# Design review: an antibody Fv against a Bacteroidota four-helix bundle protein

The starting design is an antibody Fv that lies across the helices of its target, a four-helix bundle protein from Bacteroidota, mainly using CDR-H3 and the region around CDR-L2.

Target: MSRSKNEYSIMKDLEVKTYNFAVQGIGLIKSLEKEFPELVNNDLKQSMGSVSINFIDALNAQENEDFAKNIKACYANTQKSAELLHSLGVIENKTLEEQRLLLINDSKNMIDKLDSIISKLIY

Starting design: VH: EVQLVESGGGLVQPGGSLRLSCAASGFTFEDFYIHWVRQAPGKGLEWVGAIDPDEGTTNYADSVKGRFTISADTSKNTAYLQMNSLRAEDTAVYYCARALGPVLPRLLGYWGQGTLVTVSS VL: DIQMTQSPSSLSASVGDRVTITCRASQVIDAMLAWYQQKPGKAPKLLIYAGALLVSGVPSRFSGSGSGTDFTLTISSLQPEDFATYYCQQGYEYPVTFGQGTKVEIK

Computed backbone of the complex, before any changes:
């Protein structure tokens, strides 16, 4: 499997971002379970938690088809997470609302980078 | 697929030396930390040390510092564990393991099947 | 160095039981906690990283929780293939350290 040097740098940046997104997302959900249980969304928990391992699986793909599948899964779960985070509405806790907004912003940045990678796929 | 294969284990007398190899395939070798973890018979896991094959940076457990040396040869996709001044308590199955990702160096995502080192007089 | 203490050291349970294993770090390790499964004669297998993130292919009956110093691995409905020893491991700093292990036996 071969990637350009510039593409390798983008992949390492995304590894950090997808990891932090999943960890911070699970953290937000745990806070919501305690303070705002009516906002708890298992679809959000699953989608945010999957972003990191989808990307790690892409890094370890042996063939272009597996790489494409895992990058697209990472993209889809990031996009679903952004949609579900938006749908929570304003959280009536300043700290948690700041976390929600940060995660929405981070998802947009990751989506842009993932989309760039996807646009270069032959499949 | 990611594969790690340890070799070089065997019977050695106390005070002796032994060199273990960890042959890697299925990934870009220099991008990932390689770890050595050992397990004495009937006991738990004990981390031995790690290397960044790209920069050569190493870290060791206190129990092996000064006696064990980890190295890597990126042209052969192989990491090595040189064990000197061996003691009976070094008897264990030795595993090599690869980091889960390049920026997750201390999470051990992939493991070999291990090689047995027995230190006995 | 960060010491990792697991509890219990062993347990026996029936198929279908909920099993909980705890791991305590001697200092805050944030979320840098991994769980491994090891079957007799085999290498360990990574199940969970970052305290709660499942590796691909790990059954959903496995879950992890906790942060800071106290972490839990839960098997919601124990299956015969879950007979194994489980280890926690901190990846916060060098030296990397493991808990002493928890042997899960099926009745």

Numbering is sequential along each chain. Binder residues are marked VH or VL, and unmarked residues belong to the target.

In CDR-H3, VH V103 rests against K12, E15 and V16, while VH R98 and VH Y110 hydrogen-bond to N60. CDR-H1 reaches Y8 and Q62, and the framework residue VL Y49 bridges Y19 and I56.

All structures and outcomes here come from comparing computed predictions, and none is measured. Each design is built on and judged against the template, the best design so far.

## Design 1: L to N at VH position 104

VH L104, in CDR-H3, lies against Y19. I'd call asparagine here a predicted loser for binding the target, and the template stays. The new side chain only grazes E15 and Y19, probably because a small polar amide covers an aromatic ring less well than leucine.

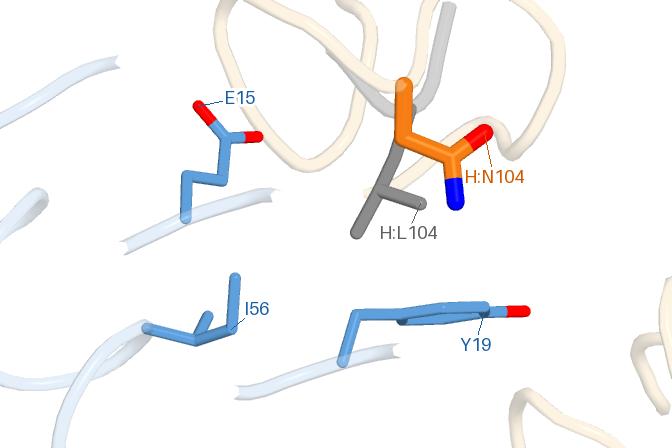
L to N at VH position 104 near E15, Y19 and I56, with the old side chain gray, the new one orange and target residues blue. Each close-up shows one of several predicted models, with close polar atoms joined by dashes; only those that persist from model to model count as bonds in the text.

## Design 2: D to L at VH 31, F to M at VH 32, G to P at VH 101, S to N at VL 56

VH D31 hydrogen-bonds to Y8 and VL S56 to D57, while VH F32 brushes N60 and VH G101 brushes E15. The way I see it, this set is a large predicted loss for binding, and it is dropped. The Fv can no longer be placed reliably, so contacts cannot identify the cause.

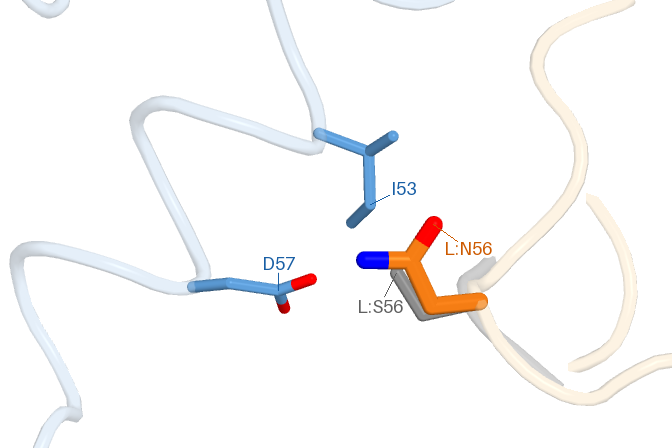
S to N at VL position 56, laid onto the earlier pose beside I53 and D57.

## Design 3: L to M at VH position 100

VH L100, in CDR-H3, sits against I56. Note re methionine: it leaves predicted affinity about as is, so leucine stays. Methionine meets the same residue, suggesting that either flexible hydrophobic side chain can cover it.

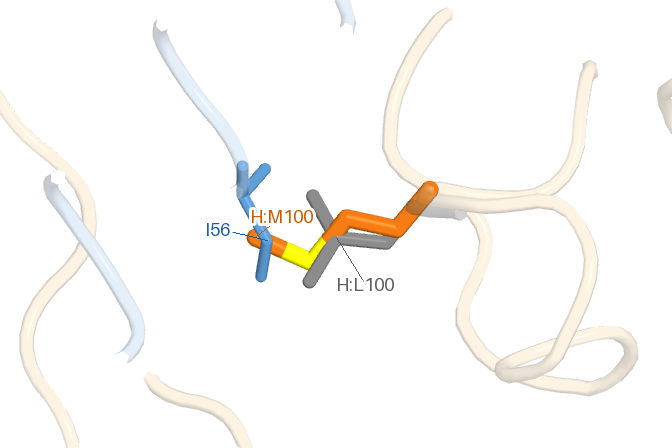
L to M at VH position 100, beside I56.

## Design 4: V to L at VH position 103

VH V103 nestles among K12, E15 and V16, with its backbone hydrogen-bonded to E15. Our model suggests that leucine hinders recognition of the target, so valine stays. The same contacts persist and do not explain the loss. The shorter, beta-branched valine may simply suit the loop's shape better.

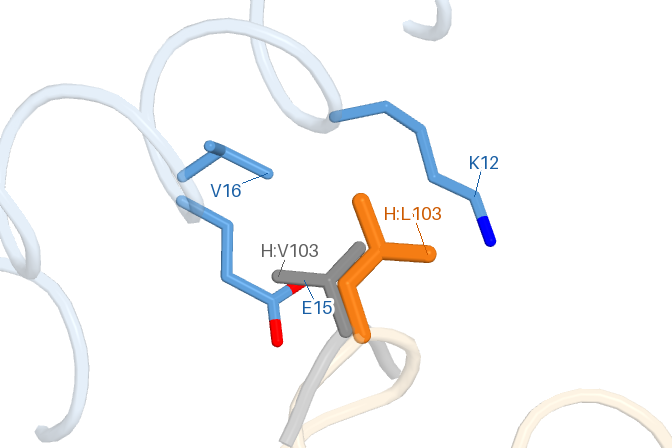
V to L at VH position 103, beside K12, E15 and V16.

## Design 5: G to P at VH position 101

VH G101, in CDR-H3, has only glancing contact with E15. Against the template, proline likely loses on predicted binding by a wide margin, and it is dropped. No dependable pose emerges. Proline restricts the backbone and removes its amide hydrogen, which may distort the loop. This change alone could account for design 2.

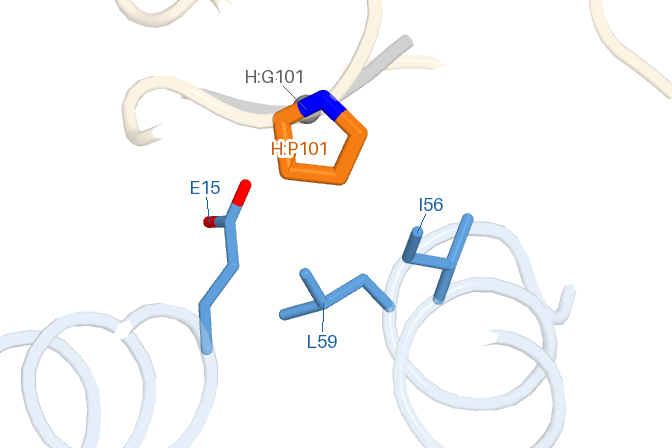
G to P at VH position 101, laid onto the earlier pose near E15, I56 and L59.

## Design 6: D to S at VH 31, L to F at VH 100, G to L at VH 101, Y to F at VH 110

VH D31 hydrogen-bonds to Y8 and VH Y110 to N60, VH L100 covers I56, and VH G101 skims E15. My guess from the prediction is that these changes greatly weaken binding, and none is kept. The Fv's placement becomes uncertain. Crowding in CDR-H3 and loss of the tyrosine hydroxyl are both plausible causes, but neither is isolated.

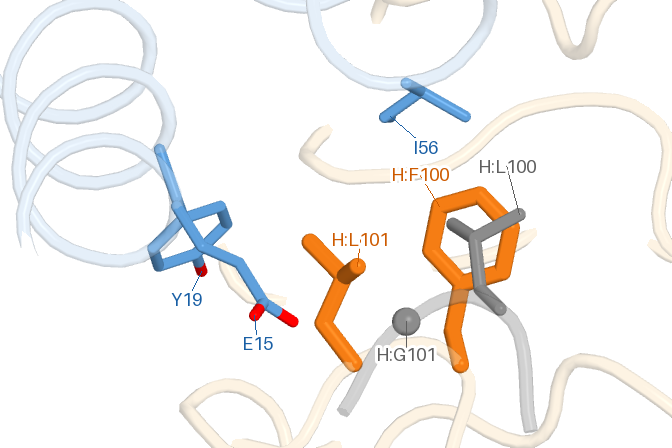
G to L at VH position 101 and L to F at VH position 100, near E15, Y19 and I56.

## Design 7: Y to R at VL position 49

VL Y49 lies against Y19 and I56 and hydrogen-bonds to S52 and the backbone of I53. I'd call arginine a heavy loser for predicted binding, so tyrosine stays. The complex has no trustworthy pose. A flexible, charged side chain probably cannot replace a ring that fits between hydrophobic neighbours while positioning a hydroxyl.

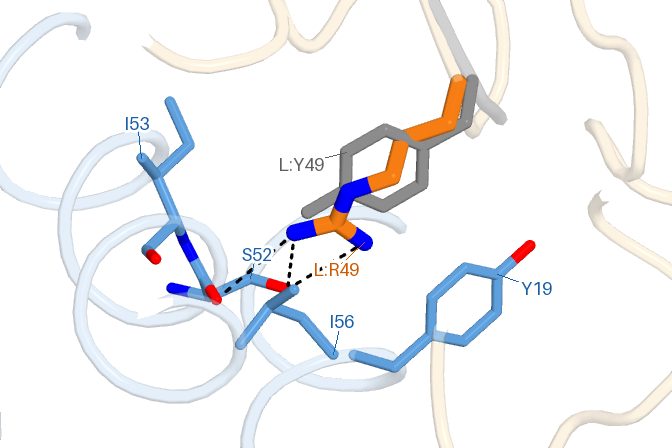
Y to R at VL position 49, near Y19, S52, I53 and I56.

## Design 8: M to E at VL position 32

VL M32, in CDR-L1, hardly reaches Y19. The way I see it, glutamate is a predicted gain for binding, and this design becomes the template. VL E32 hydrogen-bonds to Y19, and VH L104 picks up contact with I56. A polar side chain may suit this edge of the interface better than methionine, with or without that bond.

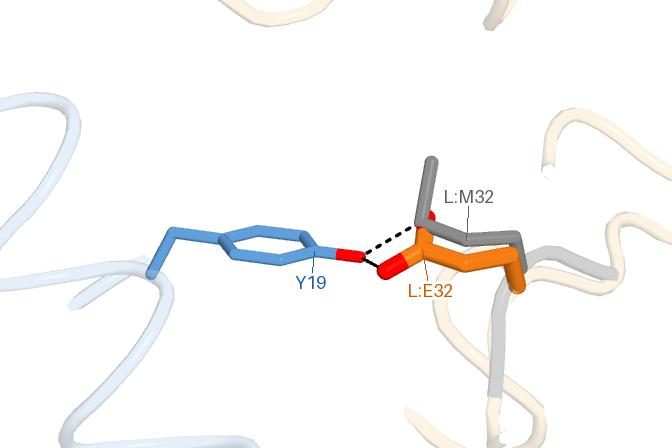
M to E at VL position 32, beside Y19.

## Design 9: S to H at VL position 56

VL S56, in CDR-L2, hydrogen-bonds to D57. Note re histidine: it weakens predicted affinity, so serine stays. Histidine keeps the bond and leans on D57, but contacts shift elsewhere. Despite gains at E15 and I26, VH L104 and VL Y49 leave I56, and VL S67 loses its hydrogen bond to K30. The larger ring may nudge the Fv out of position.

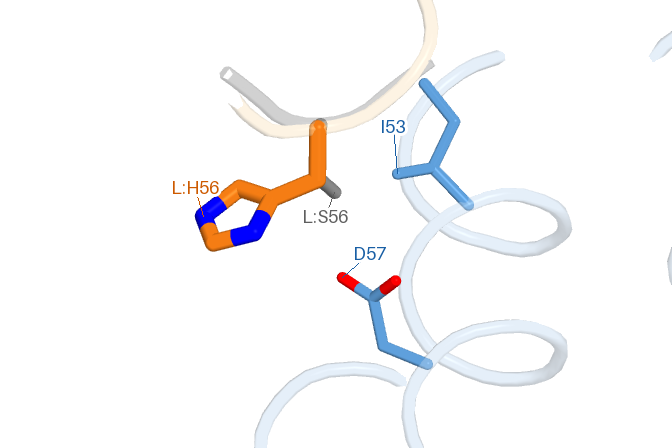
S to H at VL position 56, beside I53 and D57.

## Design 10: L to W at VL position 54

VL L54, in CDR-L2, just brushes I53. Our model suggests that tryptophan does not appreciably affect recognition of the target, and it is not kept. The ring reaches Q46 and G49, but this extra contact may be too peripheral to matter.

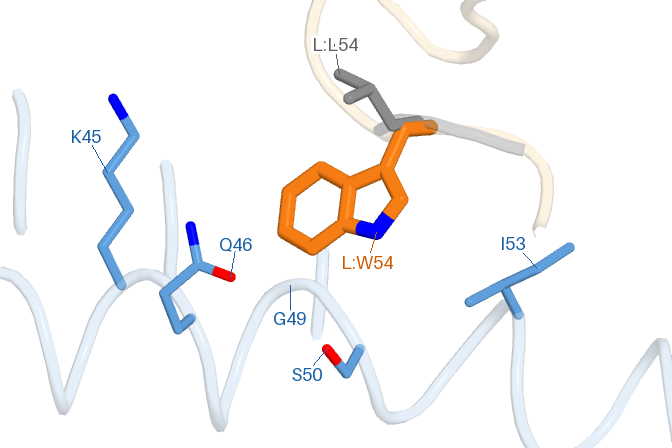
L to W at VL position 54, near K45, Q46, G49, S50 and I53.

## Design 11: E to K at VL position 32

VL E32 hydrogen-bonds to Y19. Against the template, lysine likely ties on predicted binding, so glutamate stays. Lysine only grazes Y19. Neither the bond nor the negative charge therefore seems essential, and the earlier gain may come from replacing methionine with something hydrophilic.

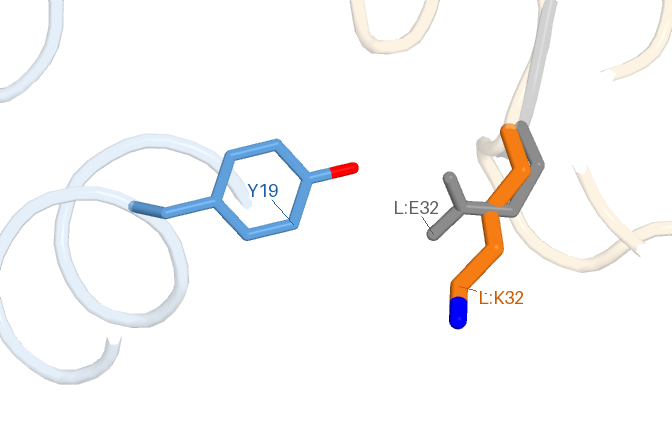
E to K at VL position 32, beside Y19.

## Design 12: P to L at VH position 102

VH P102, in CDR-H3, makes faint contact with E15 and L59. My guess from the model is that leucine strengthens binding, and this design becomes the template. VH L102 settles among Y8, M11, K12 and L59, and its backbone hydrogen-bonds to E15, although VH L104 leaves I56. Leucine probably helps both by filling a largely hydrophobic patch and by supplying the amide hydrogen that proline lacks.

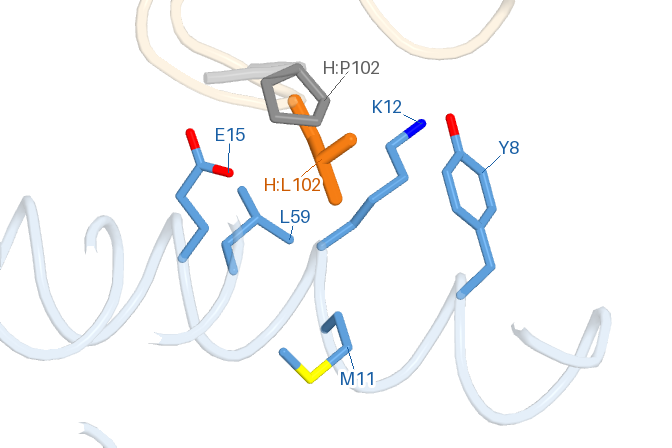
P to L at VH position 102, among Y8, M11, K12, E15 and L59.

## Design 13: E to D at VH 30, D to L at VH 31, G to S at VH 101, L to I at VL 54

VH E30 has no lasting target contact, VH D31 rests on Y8, VH G101 skims E15, and VL L54 skims I53. I'd call this set neutral for predicted binding, and the template stays. VH S101 hydrogen-bonds to E15 and meets I56, while the other changed positions behave as before. VL Y49 also gains I53, and VL L53 gains Y19. These additions may be minor or offset by other effects.

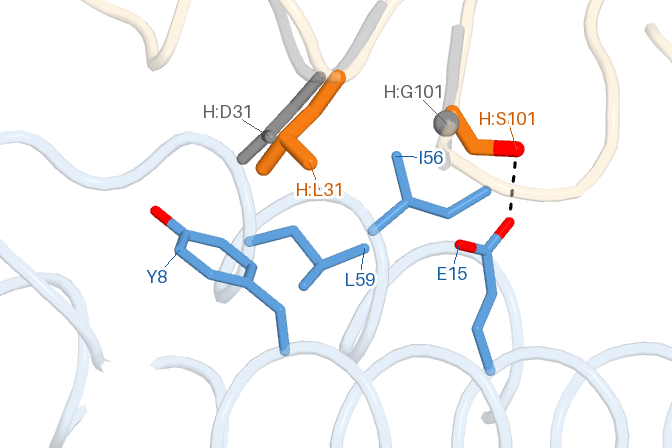
D to L at VH position 31 and G to S at VH position 101, near Y8, E15, I56 and L59.

## Design 14: G to D at VH 26, F to L at VH 32, R to K at VH 98, Y to N at VL 49

The VH G26 backbone hydrogen-bonds to Q62, VH F32 now rests on L59, VH R98 bonds to N60, and VL Y49 engages Y19, S52, I53 and I56. The way I see it, this set is a large loss for modelled binding, and it is dropped.

VH K98 still bonds to N60, but VH D26 only grazes Q62, VH L32 loses steady contact, and VL N49 scarcely reaches Y19. Contacts around CDR-H1 rearrange, and VH Y110 loses its bond to N60. Design 7 makes the missing tyrosine a likely contributor, though the other changes may share the blame.

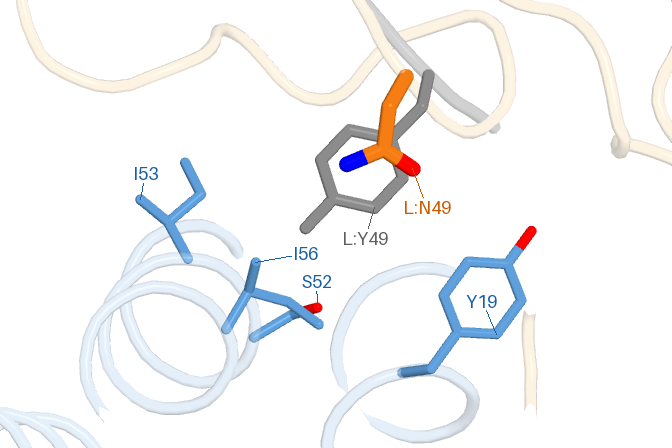
Y to N at VL position 49, near Y19, S52, I53 and I56.

## Design 15: F to Y at VH 32, L to I at VL 53, G to Y at VL 91, Y to K at VL 92

VH F32 touches L59, and VL L53 touches A22 and G49. In CDR-L3, VL G91 and VL Y92 have no stable target contact. Note re this set: it improves predicted affinity, and the design becomes the template.

VL Y91 lies against Y19 and hydrogen-bonds to it, and VL I53 covers I26 and G49. VH Y32 makes only light contacts, and VL K92 no steady ones. Elsewhere, VL A52 gains I26, the VH L100 backbone bonds to N60, and VL Y49 trades I56 for I53. Enclosing Y19 is an appealing explanation, but no change is tested alone.

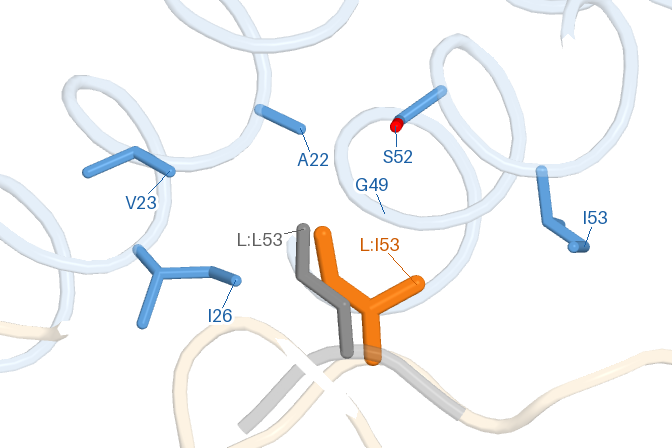
L to I at VL position 53, near target residues including A22, I26, G49 and I53.

## Design 16: A to W at VL position 52

VL A52, in CDR-L2, touches I26. Our model suggests that tryptophan leaves recognition about the same, so alanine stays. The ring spreads over A22, I26, K45 and G49, and the VL G66 backbone bonds to K30, but VL I53 loses I26. Tryptophan may partly take over surface its neighbour already covers.

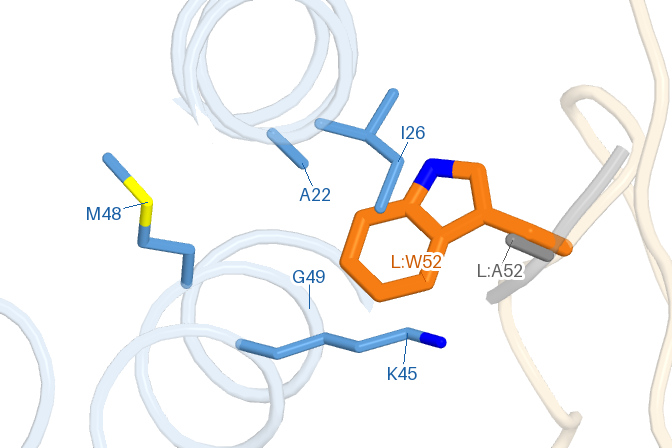
A to W at VL position 52, near A22, I26, K45, M48 and G49.

## Design 17: A to L at VL position 50

VL A50, in CDR-L2, sits against Y19. Against the template, leucine likely ties on computed binding, and it is not kept. It holds Y19 and adds A22, V23 and I26, while VL I53 gains target I53. However, VL A52 loses I26, VL Y49 loses I53, and VH T28 loses its bond to the M1 backbone, so the gains and losses may cancel.

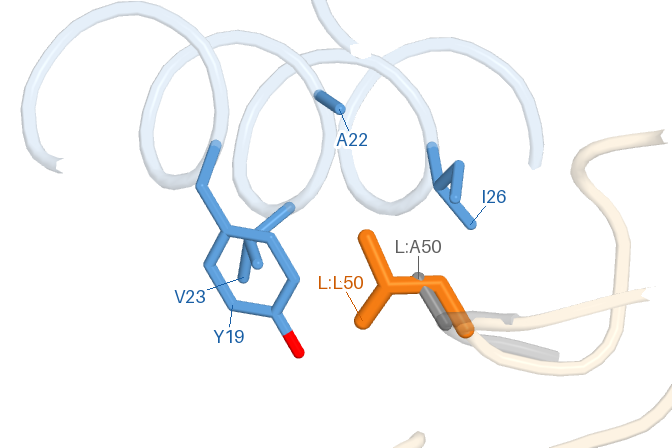
A to L at VL position 50, near Y19, A22, V23 and I26.

## The final design and what the target wants

Design 15 is the overall best, with a confidently modelled interface and far better predicted binding than the start. In VH it carries F to Y at position 32 and P to L at 102. In VL it carries M to E at position 32, L to I at 53, G to Y at 91 and Y to K at 92.

Final design: VH: EVQLVESGGGLVQPGGSLRLSCAASGFTFEDYYIHWVRQAPGKGLEWVGAIDPDEGTTNYADSVKGRFTISADTSKNTAYLQMNSLRAEDTAVYYCARALGLVLPRLLGYWGQGTLVTVSS VL: DIQMTQSPSSLSASVGDRVTITCRASQVIDAELAWYQQKPGKAPKLLIYAGAILVSGVPSRFSGSGSGTDFTLTISSLQPEDFATYYCQQYKEYPVTFGQGTKVEIK

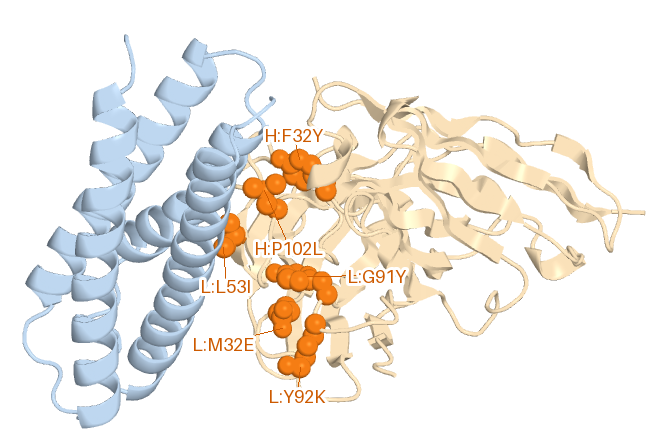
The final complex, with the target pale blue, the binder pale orange and side chains that differ from the start as orange spheres.

The predictions favor a hydrophobic CDR-H3 whose backbone can hydrogen-bond to E15. That means leucine or methionine at VH 100 against I56, leucine at VH 102 among Y8, M11 and L59, valine at VH 103, and leucine at VH 104 against Y19. VH R98 and VH Y110 supply hydrogen bonds to N60, though neither is tested alone.

In VL, they favor tyrosine at 49, serine at 56 facing D57, and glutamate or lysine at 32. Tyrosine at VL 91 and isoleucine at VL 53 are supported only as part of a group.

They argue most strongly against proline at VH 101 and replacing VL Y49, and also against asparagine at VH 104, leucine at VH 103 and histidine at VL 56. Larger hydrophobic side chains at VL 50, 52 and 54 touch more of the target without improving predicted binding.